Designing a Minibinder Against Bacterial Signal Peptidase I

An arginine on a loop of bacterial signal peptidase I sits where a helix and the tail of a 92-residue minibinder meet this target. Near it lie a phenylalanine, an acidic patch and a group of aromatic and basic side chains. The structures and outcomes described here are all computed predictions about the interface, not measurements.

Target sequence: MHPTPNDPTQRWTSGNAADDTTNTRGWLVGHFIDPSEGVRSSKDVEVKWGTHPAGDKRPEWTSDDQRTTLVVLVSGHFRVDLTGGHHAMTRPGDYVMWGAGVDHSWEALADSIVMTVRWPSAA

Starting binder, our first lead: MSEYEKRVEKLFEKLKKAVKEGKDVVLDSPEPDAKLVVKVEKSGSLVRLRLYKVYDSGKEELLVDMVMPIDDEKALRKVTYNVVVYMRPDDI

Folding the sequences together gives this model.
């Protein structure tokens, strides 16, 4: 395991998202990250490294989500469902982005890795 | 102190007490068909803390597994933050 700094005033860190988020359900950055992780603990943005086996899906649509969200395919085949449409990401770098109040759901159509960035993390 | 930080501190004290008493802690889950359970197992000067999601069906899913010295508050705080992540609704 790549160690992370325990000094919250350190202004940088490095590592591997899959390794470093095993205890945080894939969440790499956000206000909910232990402050000893330094720059990973942020009120501004939250970032998830999402590993999804084929067939993994959100059990219900979201409601009243006020964050702006960007989802980028790292690998695999992943569908995002949005109010009024959907988009299947099939090639690394494909993305879907939506603003506040857009309800969504999703499904991994193959084993997939997606990176989610959304903001703000804390109000 | 933010509302989030207040929740973290409240949980930290609850887990600290649970470690001292050797008692499991049941927590609310964001999922309606499950609850979260922190199981506490003391062994000498060490404690093992395991976070489980326990479904209404009886299925259990291990989410966090940490062994630490009983009086290591830094390690306990790290476990606390990990637990609070699972108390948040999940998404992509």
């Amino acid at each position: 395991m790549h160690p992370t700094p325990n000094d919250p005033t350190q202004r940088w860190t490095s590592g591997n998202a899959a390794d470093d988020t095993t205890n945080t359900r894939g969440w790499l950055v956000g206000h909910f990250i232990d402050p000893s992780e330094g720059v990973r603990s942020s009120k501004d943005v939250e970032v998830k490294w999402g590993t999804h086996p084929a067939g993994d899906k959100r059990p219900e649509w979201t409601s009243d989500d006020q964050r702006t969200t960007l989802v980028v395919l790292v690998s695999g085949h992943f569908r995002v469902d949005l109010t009024g449409g959907h988009h299947a990401m099939t090639r690394p770098g494909d993305y879907v982005m939506w603003g506040a109040g857009v309800d969504h759901s999703w499904e991994a159509l193959a084993d997939s890795i997606v990176m989610t960035v959304r903001w703000p993390s804390a109000a | 102190m933010s509302e989030y930080e207040k929740r973290v501190e409240k949980l930290f004290e609850k887990l600290k007490k649970a470690v001292k008493e050797g008692k499991d802690v049941v927590l609310d889950s964001p999922e309606p068909d499950a609850k979260l359970v922190v199981k506490v197992e003391k062994s000498g000067s060490l404690v093992r803390l395991r976070l489980y999601k326990v479904y209404d069906s009886g299925k259990e899913e291990l989410l966090v597994d940490m062994v630490m010295p009983i009086d290591d508050e830094k390690a306990l705080r790290k476990v606390t933050y990990n637990v609070v992540v699972y108390m948040r609704p999940d998404d992509i």

1. Asp90, in the binder's tail, lies against the target's Arg25 and forms salt bridges with it and Lys48. Is Asp90→Trp likely to strengthen binding? No, it probably weakens it. The modelled tryptophan touches target Arg25 and Trp106, and its backbone hydrogen-bonds to Arg58, but these contacts apparently cannot make up for the lost charge pairing.

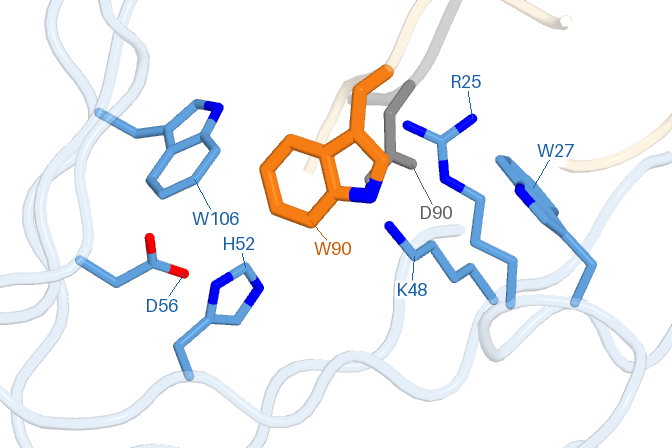
Asp90→Trp near target Arg25, Lys48 and Trp106, with the old side chain gray, the new one orange and target residues blue. In every panel, a dashed line is a polar contact in that particular model; a bond that most other predictions lack is treated as absent in the text.

2. The binder's Arg88, also in the tail, hydrogen-bonds through its backbone to target Arg25, touches Phe32 and pairs with Glu46, close to the like charges of Arg67 and Arg118. Would the Arg88→Glu variant bind more weakly than the current lead, or more strongly? Probably neither; the predictions are roughly equal. Glutamate keeps only the backbone bond. Relief from repulsion may offset the lost contacts, and the lead keeps its arginine.

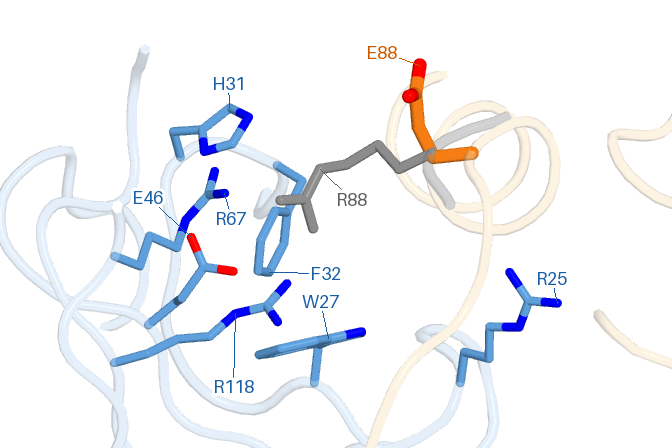
Arg88→Glu among target Arg25, Phe32, Glu46, Arg67 and Arg118.

3. Ile92 ends the binder, nestling against target Val71, Phe78 and Trp106, with a backbone hydrogen bond to Thr116. Is there any binding benefit from Ile92→Asn? No benefit is predicted, and no harm. Asparagine instead touches target Trp27 and Lys48 and bonds through its backbone to Arg58 and Trp106. The chain end seems able to trade one set of contacts for another. Ile92 stays.

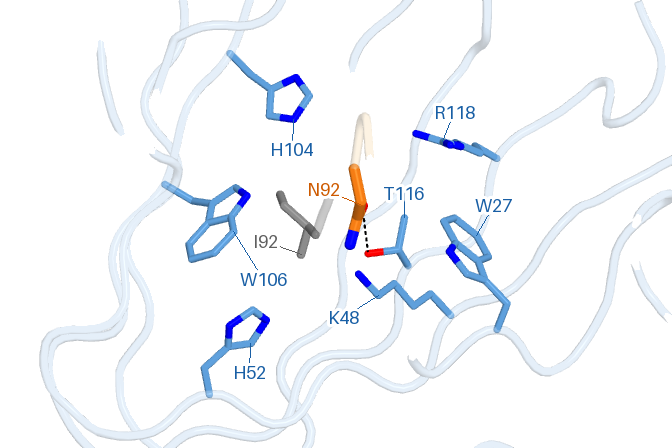
Ile92→Asn beside target Trp27, Lys48, Trp106 and Thr116.

4. Return to the binder's Arg88, which contacts target Arg25, Phe32 and Glu46. If the binder carried Arg88→Trp, would its binding get stronger? No, it is expected to weaken instead. Tryptophan finds no lasting contact, even through its backbone, and binder Asp90 loses its salt bridge to target Lys48. The bulky ring may unsettle the tail.

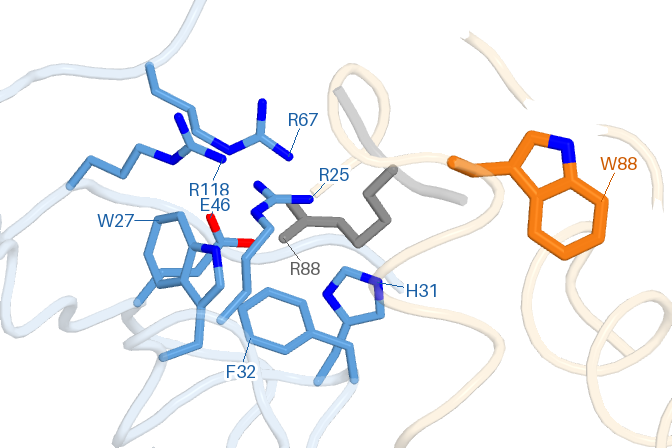
Arg88→Trp near target Arg25, Phe32 and Glu46.

5. The binder's Ile92 offers a branched hydrocarbon to target Val71, Phe78 and Trp106. Compared with the current lead, does the Ile92→Tyr variant have improved binding? No, predicted binding is on a par. Tyrosine lies against target Trp27, Lys48, His52 and Thr116, hydrogen-bonds to His52, and makes backbone bonds to Arg58 and Trp106. Binder Val85 loses its backbone bond to target Arg25, so gains and losses may cancel. The replacement is not kept.

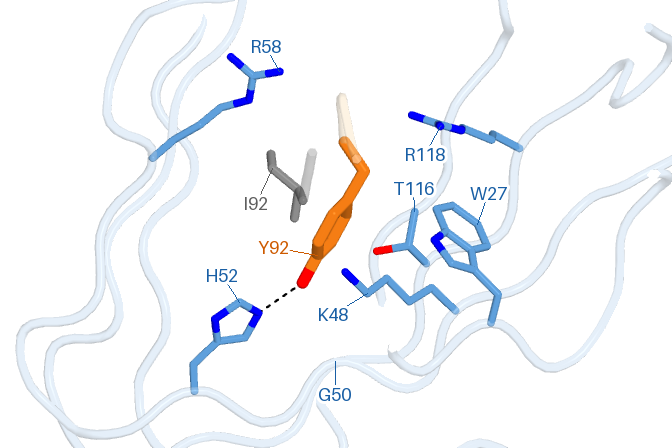
Ile92→Tyr near target Trp27, Lys48, His52 and Thr116, with the old binder laid onto the new pose.

6. Val85, on the binder's second helix, rests against target Thr24 and Phe32 while its backbone hydrogen-bonds to Arg25. Does Val85→Tyr leave binding unchanged? No, predicted binding goes down sharply. The variant cannot be placed reliably on the target, so there are no new contacts to interpret. One plausible reason is that the ring is too large for this space.

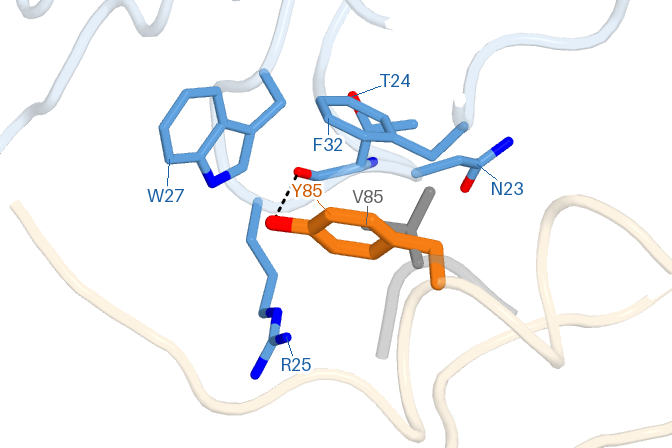
Val85→Tyr beside target Thr24, Arg25 and Phe32.

7. The long side chain of binder Arg88 reaches target Phe32 and Glu46, and its backbone holds Arg25. Is Arg88→Val likely to strengthen binding? No, the prediction is weaker binding. Valine only grazes target Arg25. Binder Val85 also loses its backbone bond to that residue, and binder Asp91 its salt bridge to target Arg118. A side chain that branches so near the backbone may redirect the tail.

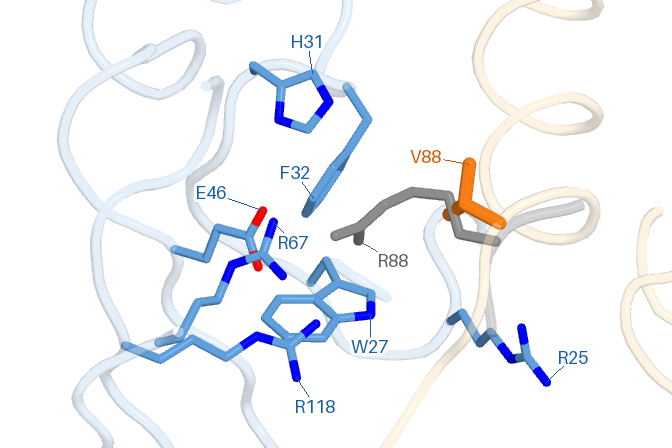
Arg88→Val among target Arg25, Phe32, Glu46 and Arg118.

8. Binder Val85 meets target Thr24 and Phe32 and bonds to Arg25. Would the Val85→Ala variant bind more weakly than the current lead, or more strongly? Far more weakly, by prediction. Alanine retains only the Thr24 contact. Binder Glu31 gains a salt bridge and Tyr86 a backbone bond to target Arg25, but a methyl group is probably too small to seat the helix against Phe32.

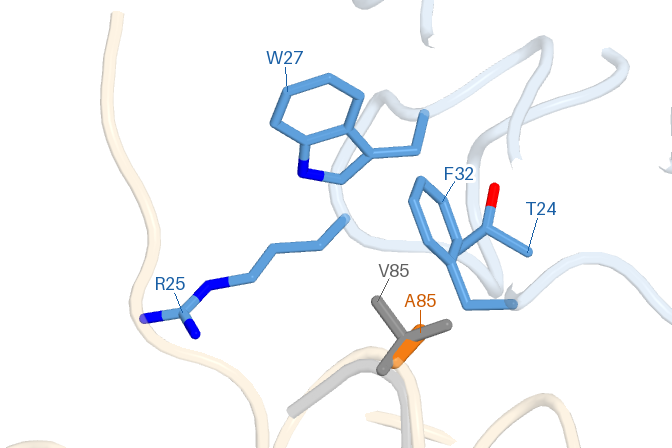
Val85→Ala with target Thr24, Arg25, Trp27 and Phe32.

9. Lys74, earlier in the binder's second helix, just brushes the target's Asn6. Does Lys74→Ser bring any binding benefit? Neither benefit nor harm is predicted. Serine makes no persistent contact with the target, and the lysine probably contributes little to begin with. The current lead stands.

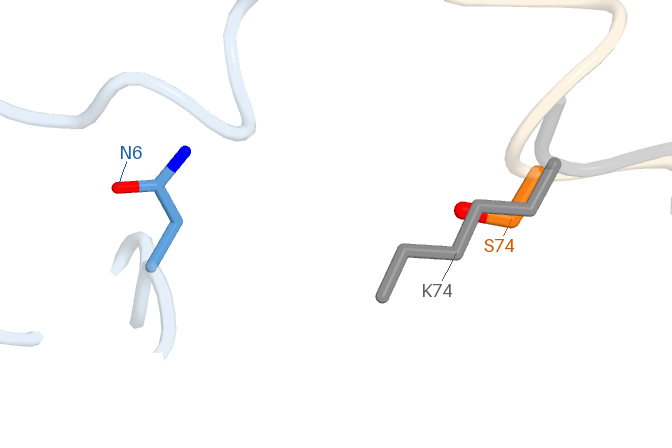
Lys74→Ser near target Asn6.

10. Consider the same binder lysine and its glancing contact with target Asn6. If the binder carried Lys74→Ala, would binding get stronger? No, it is expected to stay about the same. Alanine generally suits a helix, but it has no steady partner on the target here, suggesting that this position is peripheral. Lys74 remains.

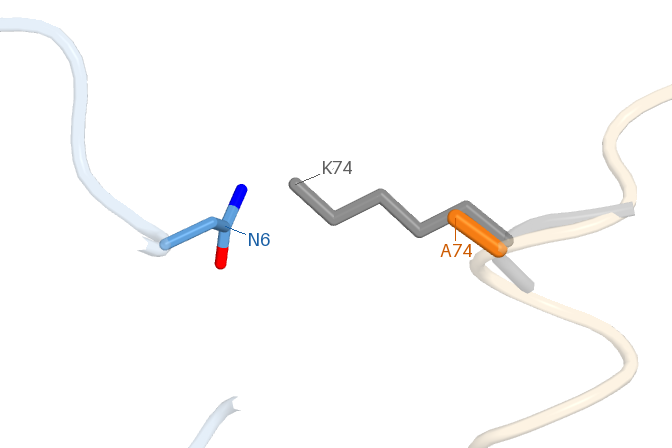
Lys74→Ala near target Asn6.

11. Asp91, in the binder's tail, forms salt bridges with target Arg58 and Arg118, hydrogen bonds with His104 and Trp106, and a backbone bond with Lys48, though the target's acidic Asp65 is close. Does the Asp91→Ser variant improve on the current lead? No, predicted binding declines. Serine preserves only the backbone bond. Short and uncharged, it presumably cannot replace a carboxylate surrounded by positive charges and hydrogen-bond donors.

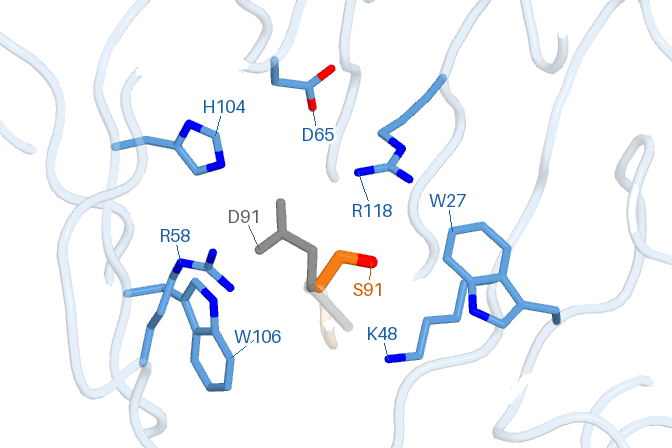
Asp91→Ser among target Lys48, Arg58, His104, Trp106 and Arg118.

12. Tyr81, on the binder's second helix, lies across target Ile33, Asp34 and Pro35. Does Tyr81→Val leave binding unchanged? No, computed binding falls steeply. Valine scarcely reaches target Phe32 and Asp34, and binder Val85 loses its backbone bond to target Arg25. The likely lesson is that this position needs enough length to cover the surface opposite.

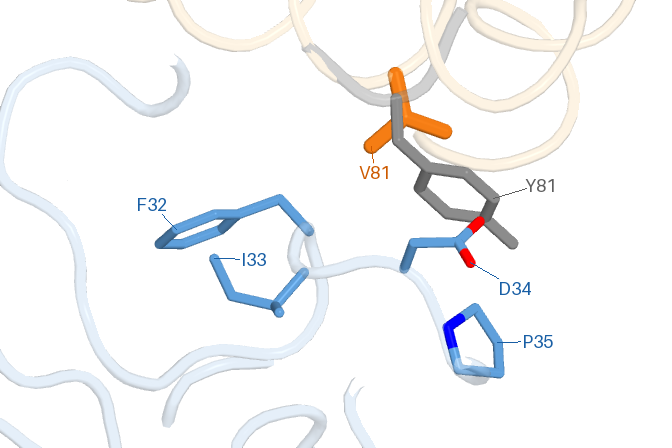
Tyr81→Val facing target Phe32, Ile33, Asp34 and Pro35.

13. Binder Arg88 combines its contacts at target Phe32 and Glu46 with a backbone bond to Arg25. Is Arg88→Pro likely to strengthen binding? No, it is predicted to weaken it greatly. No trustworthy bound arrangement emerges. Proline restricts the backbone and has no amide hydrogen to donate, so it may prevent the bond to Arg25. That reading fits the tolerated glutamate, which keeps the bond, and the poorer tryptophan and valine, which lose it.

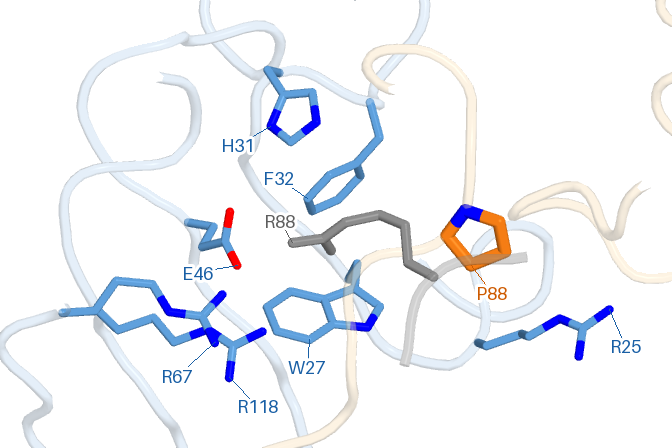
Arg88→Pro near target Arg25, Phe32 and Glu46.

14. Lys78, on the binder's second helix, forms salt bridges with target Asp34 and Glu37. Would the Lys78→Glu variant be a weaker binder than the current lead, or a stronger one? Weaker, according to the prediction. Glutamate makes only faint contact with Asp34, and binder Val85 and Arg88 lose their backbone bonds to target Arg25. Repulsion from the acidic patch probably shifts the helix.

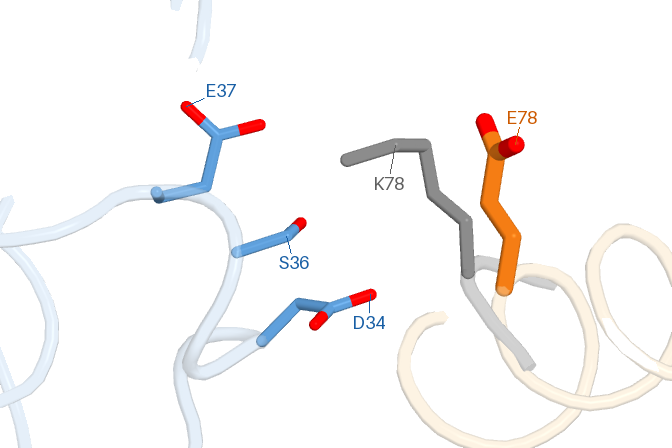
Lys78→Glu facing target Asp34, Ser36 and Glu37.

15. The ring of binder Tyr81 covers target Ile33, Asp34 and Pro35. Is there any binding benefit from Tyr81→Arg? Yes, a predicted benefit, and this variant becomes the current lead. Arginine still lies along Asp34 and Pro35, and it forms a salt bridge with Asp34 as binder Lys78 gives up its own. Binder Val64 and Asp65 also gain contacts with target Asn23. Length combined with positive charge appears to suit this acidic surface.

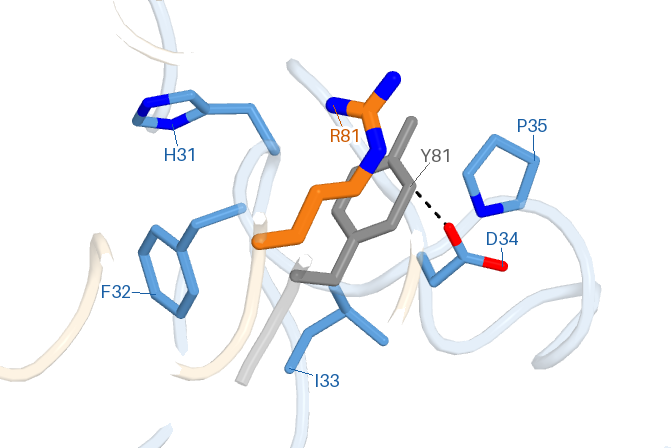
Tyr81→Arg facing target Ile33, Asp34 and Pro35.

16. In the current lead, which now has Arg81, binder Val85 touches target Arg25 and Phe32 and bonds to Arg25 through its backbone. If the binder also carried Val85→Ile, would binding get stronger? Yes, it is predicted to, and the replacement is carried forward. Isoleucine keeps those contacts and regains target Thr24, lost when Arg81 came in. Its extra carbon seems to fill a space for which alanine is too small and tyrosine too large.

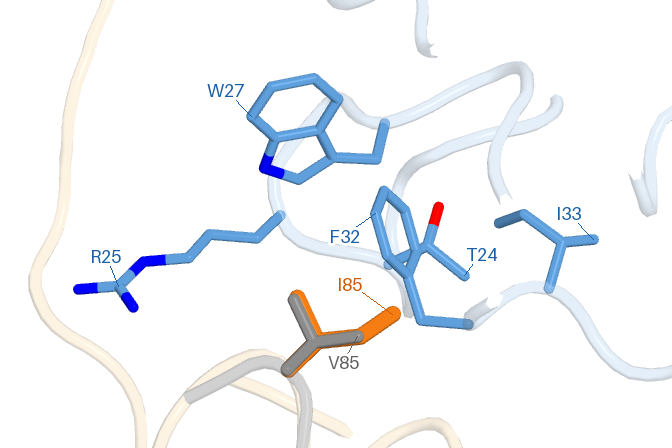
Val85→Ile beside target Thr24, Arg25 and Phe32.

17. The binder's own Asp65, on its fourth strand, makes a backbone hydrogen bond to target Asn23. Compared with the current lead, does the Asp65→Ser variant have improved binding? No, modelled binding declines. Serine keeps the bond, but neighbouring binder Met66 loses contact with Asn23. The strand may shift a little, although the contacts at position 65 itself do not explain the result.

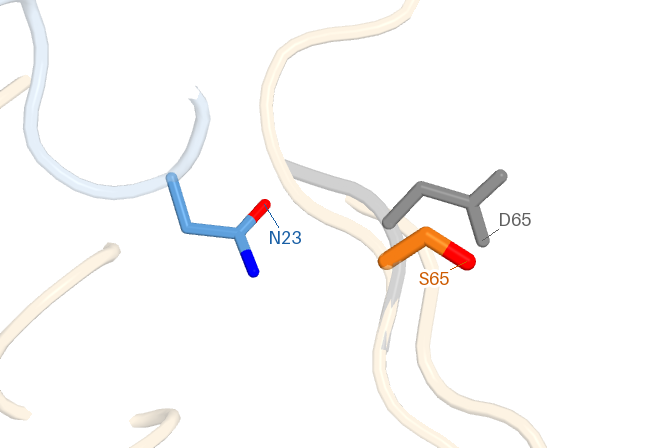
The binder's Asp65→Ser beside target Asn23.

The best design overall carries Tyr81→Arg and Val85→Ile. Its interface is modelled with confidence, and its predicted binding is far better than that of the starting binder.

Final sequence: MSEYEKRVEKLFEKLKKAVKEGKDVVLDSPEPDAKLVVKVEKSGSLVRLRLYKVYDSGKEELLVDMVMPIDDEKALRKVTRNVVIYMRPDDI

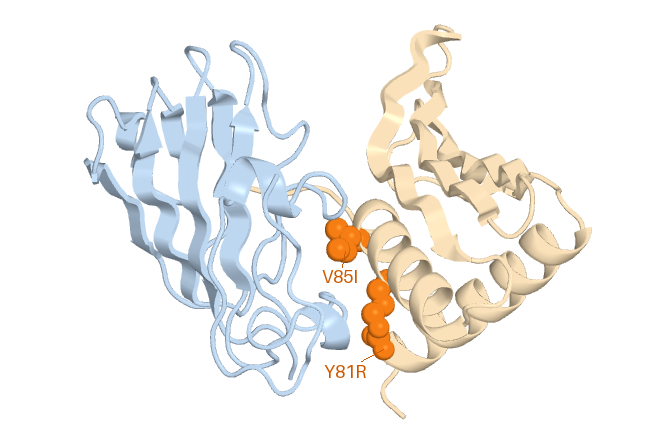
The whole final complex, with the target pale blue, the binder pale orange and the side chains that differ from the start as orange spheres.

What, then, does this target want from a binder? Along the binder's second helix, the predictions favor long, positive side chains facing target Asp34 and Glu37: lysine at 78 and arginine at 81. At binder position 85 they favor a medium-sized, branched hydrophobic residue against target Thr24, Arg25 and Phe32, with isoleucine the best of those tried. They argue against an acid at 78, a short side chain at 81, and a tiny or bulky aromatic one at 85.

In the binder's tail, the predictions favor acids, with Asp90 pairing with target Arg25 and Lys48, and Asp91 with target Arg58 and Arg118. Binder position 88 appears to need a flexible residue, of either charge, that preserves the backbone bond to Arg25, so tryptophan, valine and especially proline are best avoided. On the binder's fourth strand, aspartate is preferred to serine at 65. Binder positions 74 and 92 tolerate the replacements tried, with no predicted gain.